User: The target is the penicillinase repressor from Bombilactobacillus.

Target sequence: MKRLTRRETDIMHVLWNATEALSARDIAQANPEISQNTIQSLIKKLLDENFIKVDGFKSTGTIYTRKFVPNISEQEYFFTTVSKKSFQKYLTAFITDNNNARELQDLKTKVNKRLKELQ

Starting minibinder sequence: NEEAEIARFLARTSRRMQQQQQQQQQQGEGEDAEAEAYLEALVEVIVPFFRDDPEFEREFFRRV

Predicted starting complex, target first:
């Protein structure tokens, strides 16, 4: 899978944090350091590479503006850029260096609860 | 640096979880709420991983 540039990542983070599909204007407003022309170019590239897809339209009278959602989750992308081994190492350090037994027990409980919910 | 990328990813996920807790009007703003949101972020990352790798799940629970 292609690794995203900094600006492409900035757009994806806006979409991953959103609770609804966003228009190009919404994305531009969330990334004010990026010009609107650049936003349009980045959206086209993200569409062509299947990182985002069109999910509805916003109508303001006779004008229809496309709205976008991520086609890949932040977790899915994260694991294409960070190895399983590196994540396991991080998690091991978190557990080993953690002096809070209550926090570790809470983590264990939350994981078990989540696993049961997916059954 | 992959460790830094992991930390940033979890921090972003944690902030999203903390905002969701605020909407539910739970006790939300403090050290305990931040720690809770961080644990929820770890859970969200770990659980899909366990579904595809039962041996990793087993090793995780051995250490905890």
């Amino acid at each position: 899978m292609k690794r995203l540039t900094r600006r492409e990542t900035d757009i994806m983070h806006v979409l991953w944090n959103a609770t609804e599909a966003l228009s190009a204007r919404d994305i531009a407003q969330a990334n004010p350091e990026i010009s609107q022309n650049t936003i349009q170019s980045l959206i086209k590239k993200l569409l062509d590479e299947n990182f985002i897809k069109v999910d509805g339209f916003k109508s303001t009278g006779t004008i229809y503006t496309r709205k976008f959602v991520p086609n890949i989750s932040e977790q899915e992308y994260f694991f294409t850029t960070v190895s399983k081994k590196s994540f396991q190492k991080y998690l091991t350090a978190f557990i080993t260096d953690n002096n809070n037994a209550r926090e570790l027990q809470d983590l264990k409980t939350k994981v078990n609860k989540r696993l049961k919910e997916l059954q | 640096n992959e460790e830094a990328e992991i930390a940033r990813f979890l921090a972003r996920t944690s902030r999203r979880m903390q905002q969701q807790q605020q909407q539910q009007q739970q006790q939300g703003e403090g050290e305990d709420a931040e720690a809770e949101a961080y644990l929820e972020a770890l859970v969200e990352v770990i659980v899909p991983f366990f579904r595809d790798d039962p041996e990793f799940e087993r090793e995780f629970f051995r250490r905890v």

Advisor: All structures and binding outcomes here are computed predictions, not measurements.

User: In the binder, Glu2 hydrogen-bonds to target Ser86, Leu39 rests against target Glu103, Leu107 and Lys110, and Glu57 grazes target Leu115. Do p.Glu2Arg, p.Leu39Phe and p.Glu57Asp leave binding intact?

Advisor: No, predicted binding is severely impaired, so the parent sequence stays. The mutant cannot be placed reliably on the target, leaving no contacts to explain the loss. The larger ring at position 39 might crowd the interface.

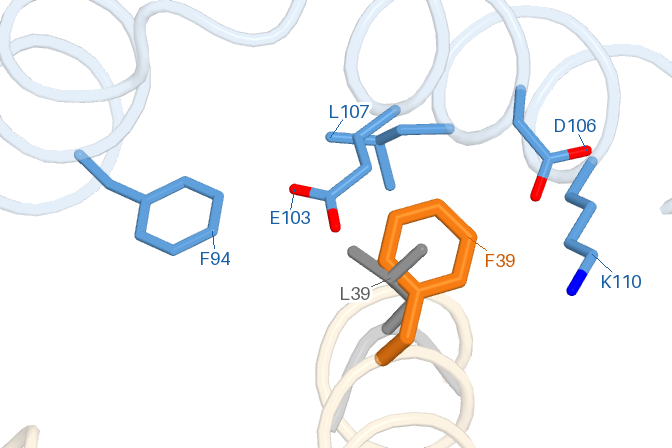
Binder p.Leu39Phe near target Glu103, Leu107 and Lys110, with the old side chain gray, the new one orange and target residues blue. The close-ups each come from a single predicted structure, whose polar contacts are dashed; the discussion ignores those that don't recur across predictions.

User: The next mutant has p.Glu3Asp, p.Leu10Val and p.Arg16Ser in helix 1. Glu3 brushes target Tyr90, Leu10 packs against it, and Arg16 bonds with target Asn17 and Glu74. Is it a stronger binder?

Advisor: No, it is predicted to be weaker and is dropped. Asp3 still brushes target Tyr90, but Val10 and Ser16 make no lasting contact. Both are probably too short to reach their former partners.

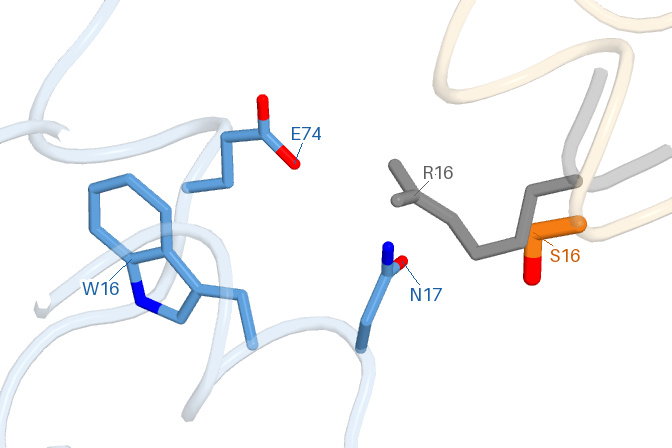
Binder p.Arg16Ser with target Trp16, Asn17 and Glu74.

User: In helix 2, Glu36 and Glu44 form salt bridges with target Lys110 and Arg114 respectively, and Phe50 lies on target Val111 and Leu115. Does binding rise after p.Glu36Trp, p.Glu44Asp and p.Phe50Tyr?

Advisor: No, modelled binding falls, and the parent sequence stands. Asp44 keeps its bridge, but Trp36 only skims target Lys110, and Tyr50 loses target Val111. A lost charge pair and a hydroxyl in a nonpolar site may both contribute.

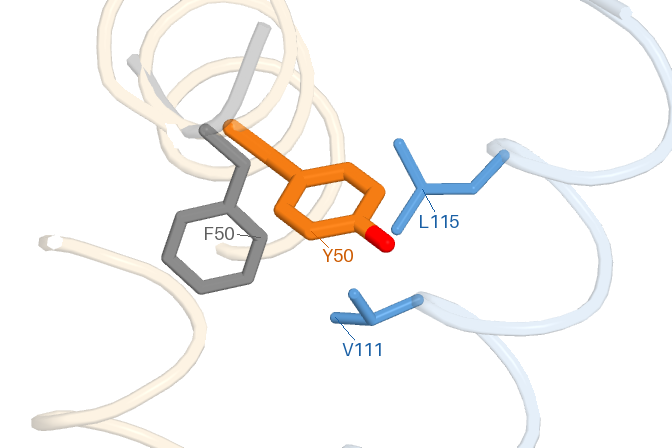
Binder p.Phe50Tyr with target Val111 and Leu115.

User: What is the expected outcome of p.Asp32Glu, p.Val43Ala and p.Glu57Arg? Asp32 has no stable partner, Val43 touches target Lys110, Val111 and Arg114, and Glu57 grazes target Leu115.

Advisor: Probably unchanged binding, so none is kept. Ala43 still meets target Lys110 and Val111, and binder Val47 now reaches that valine too, perhaps compensating for the smaller side chain. Glu32 and Arg57 do not engage the target.

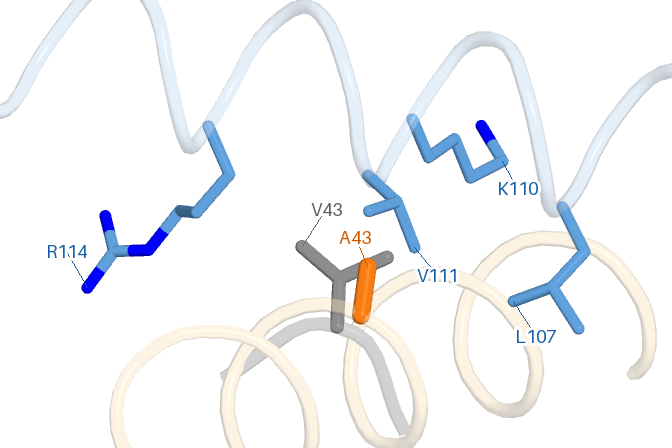
Binder p.Val43Ala with target Lys110, Val111 and Arg114.

User: Does pairing that same p.Val43Ala with p.Glu2Gln leave binding intact? Glu2, early in helix 1, contacts target Val82 and Ser86.

Advisor: Yes, and predicted binding improves, making this the parent sequence. Gln2 keeps those contacts and adds hydrogen bonds to target Ser83 and the backbone of target Thr81, while Ala43 sits as in the previous mutant. An amide can donate hydrogen bonds where a carboxylate cannot, so Gln2 is the likelier cause, though it is not tested alone.

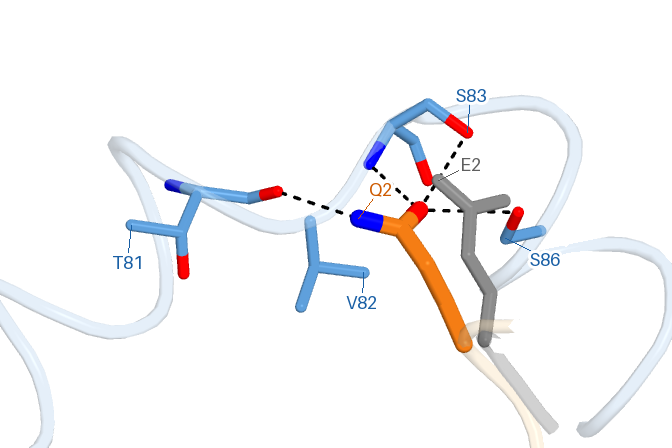
Binder p.Glu2Gln with target Thr81, Val82, Ser83 and Ser86.

User: In helix 2, Ala35 has no regular contact, Glu36 pairs with target Lys110 but lies near target Asp106, and Tyr38 meets target Phe94 and hydrogen-bonds to target Tyr90. Is a mutant with p.Ala35Arg, p.Glu36Gln and p.Tyr38Phe stronger?

Advisor: Yes, it is predicted to be stronger, and all three carry forward. Arg35 forms a salt bridge with target Asp106, and Gln36 hydrogen-bonds to target Asp106 and Lys110. Phe38 gives up the hydrogen bond but stays on target Phe94. Replacing repulsion with attraction at the aspartate plausibly explains the gain.

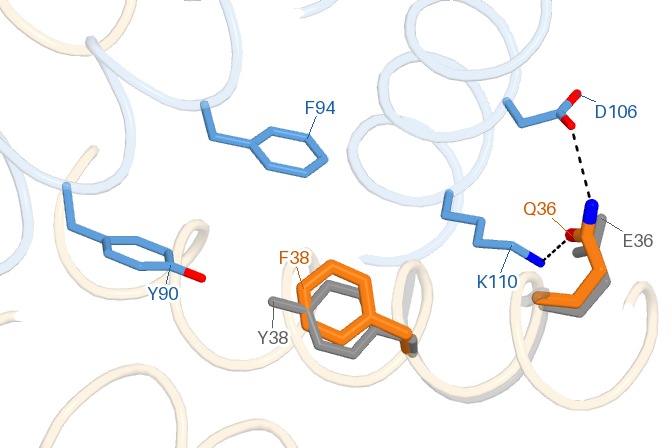
Binder p.Glu36Gln and p.Tyr38Phe with target Tyr90, Phe94, Asp106 and Lys110.

User: Determine whether binding rises after p.Arg12Tyr and p.Val45Met. Arg12 leans on target His13 and pairs with target Glu74, while Val45 contacts target Phe79 and Phe87.

Advisor: No, computed binding falls, and neither is adopted. Tyr12 hydrogen-bonds to the backbone of target His13 but cannot form the salt bridge, and Met45 trades target Phe79 for Phe78. The new contacts apparently do not repay those lost.

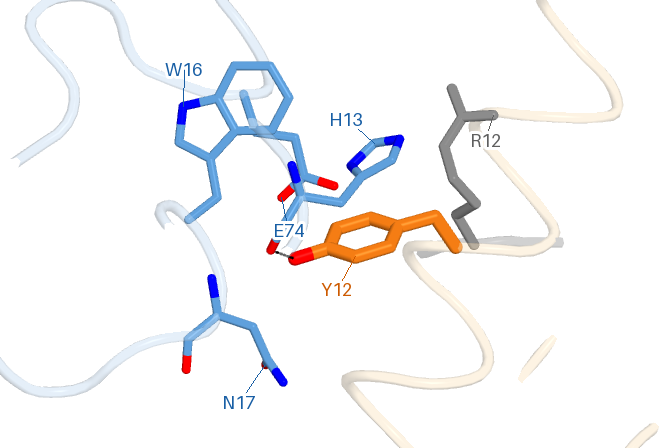
Binder p.Arg12Tyr with target His13 and Glu74.

User: Binder Leu42 nestles among target Phe87, Leu91, Phe94 and Leu107, Pro48 skims target Gln75, and Phe56 meets target Gln88 and Leu91. What is expected from p.Leu42Ile, p.Pro48Met and p.Phe56Leu?

Advisor: Diminished binding is expected, so the parent sequence stays. Met48 settles against target Gln75, Glu76 and Phe79, but Ile42 loses target Phe87, and both Ile42 and Leu56 lose target Leu91. Looser hydrophobic packing probably outweighs the added contacts.

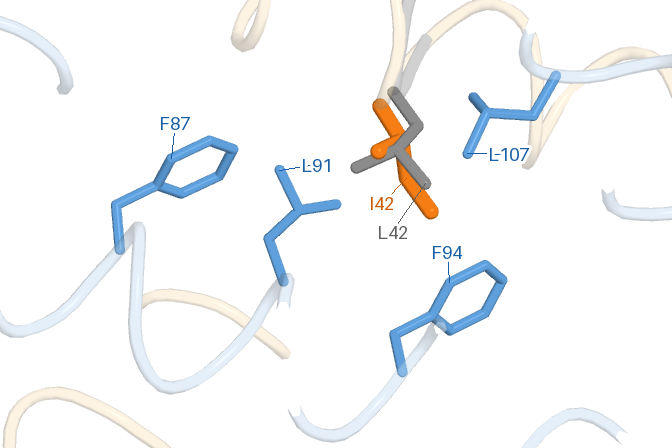
Binder p.Leu42Ile with target Phe87, Leu91, Phe94 and Leu107.

User: Do p.Gln2Phe and p.Leu42Phe leave binding intact? Gln2 hydrogen-bonds to target Thr81 and Ser86, and Leu42 fills the same hydrophobic site.

Advisor: No, they impair predicted binding and are discarded. Phe2 touches target Val82 without any hydrogen bonds. Phe42, like Ile42, loses target Phe87, suggesting that leucine's shape matters as well as its hydrophobicity.

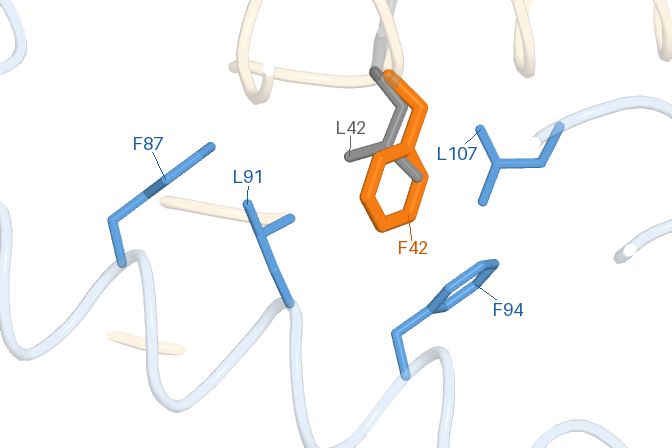
Binder p.Leu42Phe with target Phe87, Leu91, Phe94 and Leu107.

User: Is the mutant with p.Glu3Pro, p.Gln19Arg and p.Arg63Gln a stronger binder? Glu3 brushes target Tyr90, Gln19 has no consistent partner, and Arg63, in helix 3, lightly touches target Thr92, Ile95 and Thr96.

Advisor: Yes, it is modelled as stronger and becomes the parent sequence. Arg19 hydrogen-bonds to target Asn17, probably thanks to its longer reach, and Gln63 packs against target Ile95. Pro3 adds no contact, though proline often suits a helix's first turn. Their separate shares are unknown.

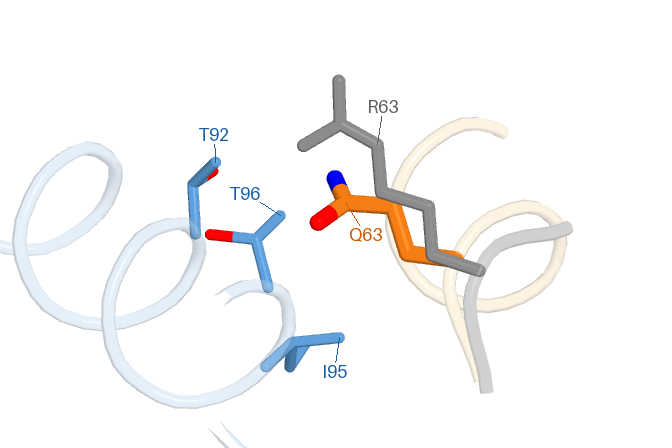
Binder p.Arg63Gln with target Thr92, Ile95 and Thr96.

User: Determine whether binding rises after p.Gly28Pro, p.Glu40Asp and p.Arg51Glu. Glu40 rests on target Lys110, while Gly28, in a loop, and Arg51 make no sustained contact.

Advisor: No, predicted binding stays flat, and the parent sequence is retained. Asp40 forms a salt bridge with target Lys110, while Pro28 and Glu51 remain unengaged. Competition from water may make that bridge worth little.

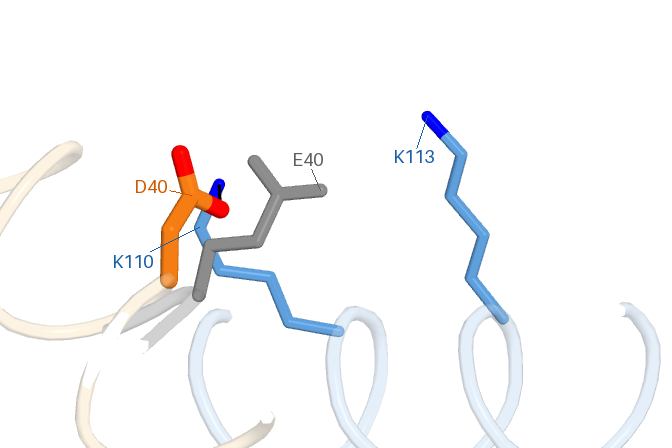
Binder p.Glu40Asp with target Lys110 and Lys113.

User: Binder Glu5 lies against target Phe78 and Val82, Arg35 pairs with target Asp106, and Phe50 covers target Val111 and Leu115. What is the expected outcome of p.Glu5Asp, p.Arg35Tyr and p.Phe50Tyr?

Advisor: Greatly diminished binding is predicted, and none is kept. Asp5 scarcely reaches target Phe78, and Tyr35 exchanges the salt bridge for contact with target Glu103. Tyr50 turns toward target Lys84, Phe87 and Gln88, hydrogen-bonding to the lysine's backbone. Both Tyr50 mutants lose its contact with target Val111, hinting that the hydroxyl suits that patch poorly.

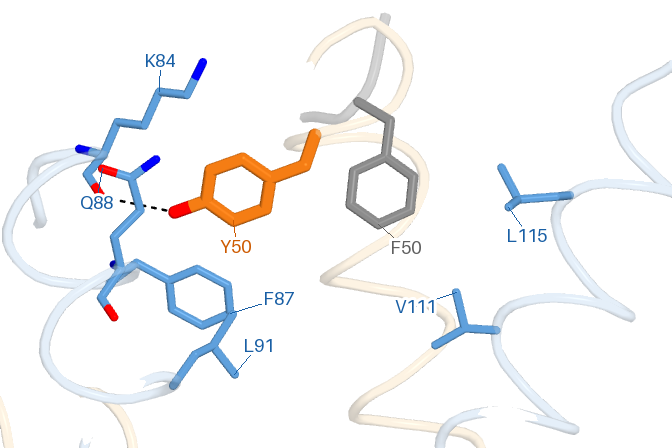
Binder p.Phe50Tyr with target Lys84, Phe87, Gln88, Val111 and Leu115.

User: In helix 2, Ala43 faces target Lys110 and Val111, and Ile46 contacts target Phe87 and Leu91. Do p.Ala43Asp and p.Ile46Phe leave binding intact?

Advisor: No, they sharply impair computed binding and are dropped. No dependable bound structure emerges, so the reason is conjecture: a buried charge, an oversized ring, or both.

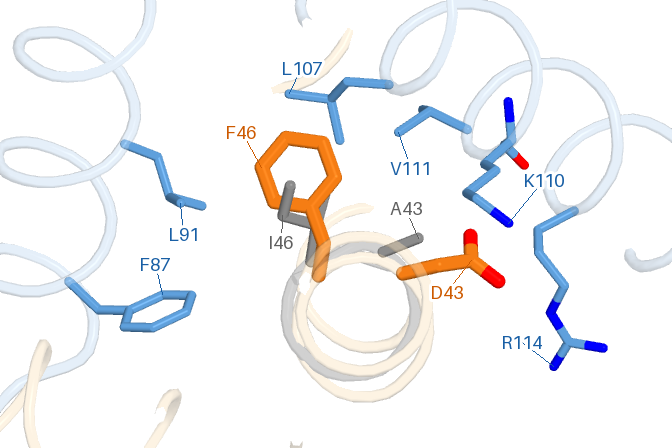
Binder p.Ile46Phe and p.Ala43Asp with target Phe87, Leu91, Lys110 and Val111.

User: Do p.Arg19Gln, p.Leu39Ala and p.Glu40Arg make a stronger binder? Arg19 bonds to target Asn17, Leu39 touches target Glu103, Asp106 and Lys110, and Glu40 meets that same lysine.

Advisor: No, the prediction is a weaker binder, so the parent sequence holds. Gln19 loses the hydrogen bond, Ala39 retains only target Asp106, and Arg40 hardly contacts target Lys110. Reduced packing and like-charge repulsion may add to the cost of the lost bond.

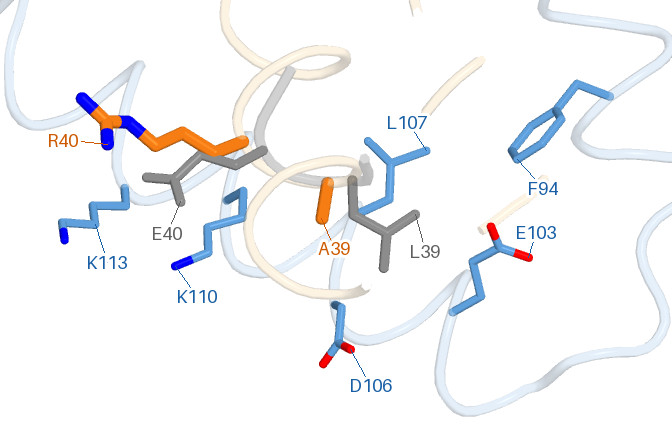
Binder p.Leu39Ala and p.Glu40Arg with target Glu103, Asp106 and Lys110.

User: Determine whether binding rises after p.Glu5Tyr, p.Phe50Leu and p.Gln63Glu. Glu5 contacts target Phe78 and Val82, Phe50 covers target Val111 and Leu115, and Gln63 meets target Ile95.

Advisor: No, predicted binding falls steeply, and nothing carries forward. Tyr5 and Glu63 keep the old contacts, and Tyr5 adds a hydrogen bond to target Thr81, but Leu50 only grazes its partners. An underfilled hydrophobic patch is a likely cause, although the new charge at position 63 could also matter.

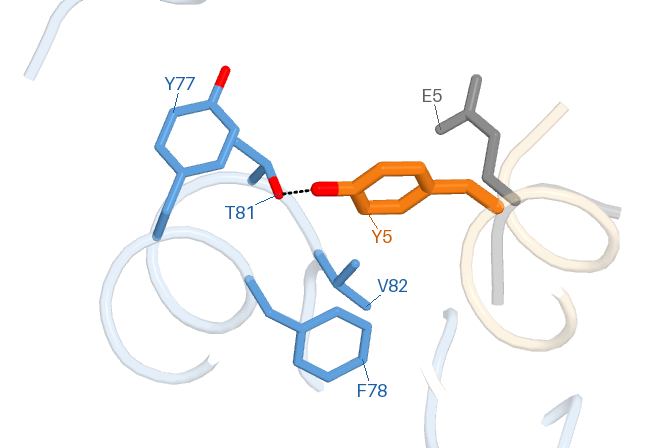
Binder p.Glu5Tyr with target Phe78, Thr81 and Val82.

User: What is expected from p.Pro3Gly, p.Arg16Gln and p.Val45Ala? Pro3 brushes target Tyr90, Arg16 engages target Trp16, Asn17 and Glu74, and Val45 touches target Gln75, Phe79 and Phe87.

Advisor: Binding is expected to diminish, leaving the parent sequence in place. Gln16 loses the hydrogen bonds and salt bridge, and Ala45 keeps only target Phe87. Both are probably too short, while Gly3, still brushing target Tyr90, may loosen the helix.

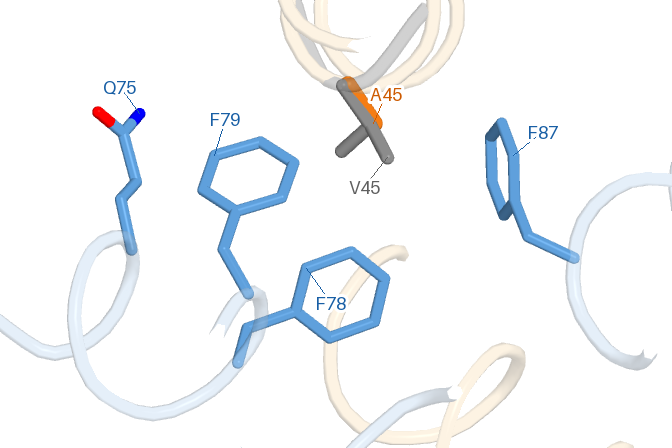
Binder p.Val45Ala with target Gln75, Phe79 and Phe87.

User: Binder Phe9 lies across target Glu74, Gln75, Phe78 and Phe79, Ala43 faces target Lys110 and Val111, and Phe60 meets target Ile95, Leu107 and Val111. Do p.Phe9Thr, p.Ala43Arg and p.Phe60Tyr leave binding intact?

Advisor: No, modelled binding is far worse, and the mutant is set aside. Its placement is too uncertain to assign contacts. Losing a ring at position 9, or forcing polar groups into hydrophobic packing at 43 and 60, could be responsible.

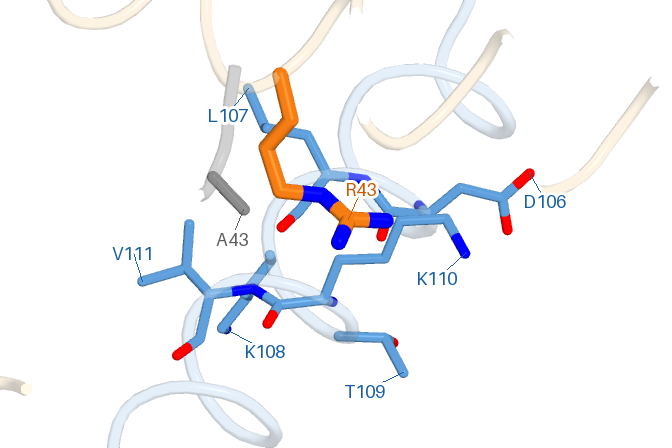
Binder p.Ala43Arg, laid onto the parent sequence's pose, with target Leu107, Lys110 and Val111.

User: Which design is best overall?

Advisor: It combines p.Glu2Gln, p.Glu3Pro, p.Gln19Arg, p.Ala35Arg, p.Glu36Gln, p.Tyr38Phe, p.Val43Ala and p.Arg63Gln. Its predicted binding is far better than the starting design's, with a confidently modelled interface.

Final sequence: NQPAEIARFLARTSRRMQRQQQQQQQQGEGEDAERQAFLEALAEVIVPFFRDDPEFEREFFRQV

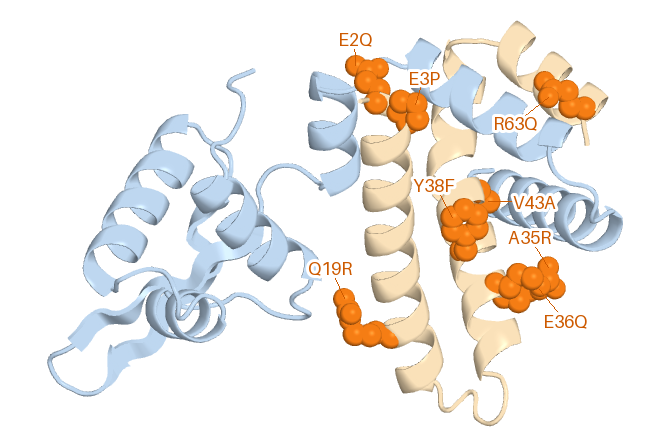
The final complex, with the target pale blue, the binder pale orange and side chains that differ from the start as orange spheres.

User: What does this target want from a binder?

Advisor: The predictions favor a closely fitted hydrophobic core, though substitutions come in groups, so each position's role is inferred. Binder Phe9 and Val45 cover target Phe79, Leu42 and Ile46 meet target Phe87 and Leu91, and Phe50 and Phe60 share target Val111. Binder position 39 suits leucine, and 43 a small nonpolar residue such as alanine or valine.

Around that core, they favor complementary polar groups: glutamine at binder position 2 for target Ser86, arginines at 12, 16 and 19 for the region around target Asn17 and Glu74, and Arg35 with a neutral Gln36 by target Asp106.

They disfavor charge at binder position 43, tyrosine or leucine at 50, reshaping Leu42 or Val45, and shortening Arg16. Extra contacts elsewhere do not appear to make up for lost core packing.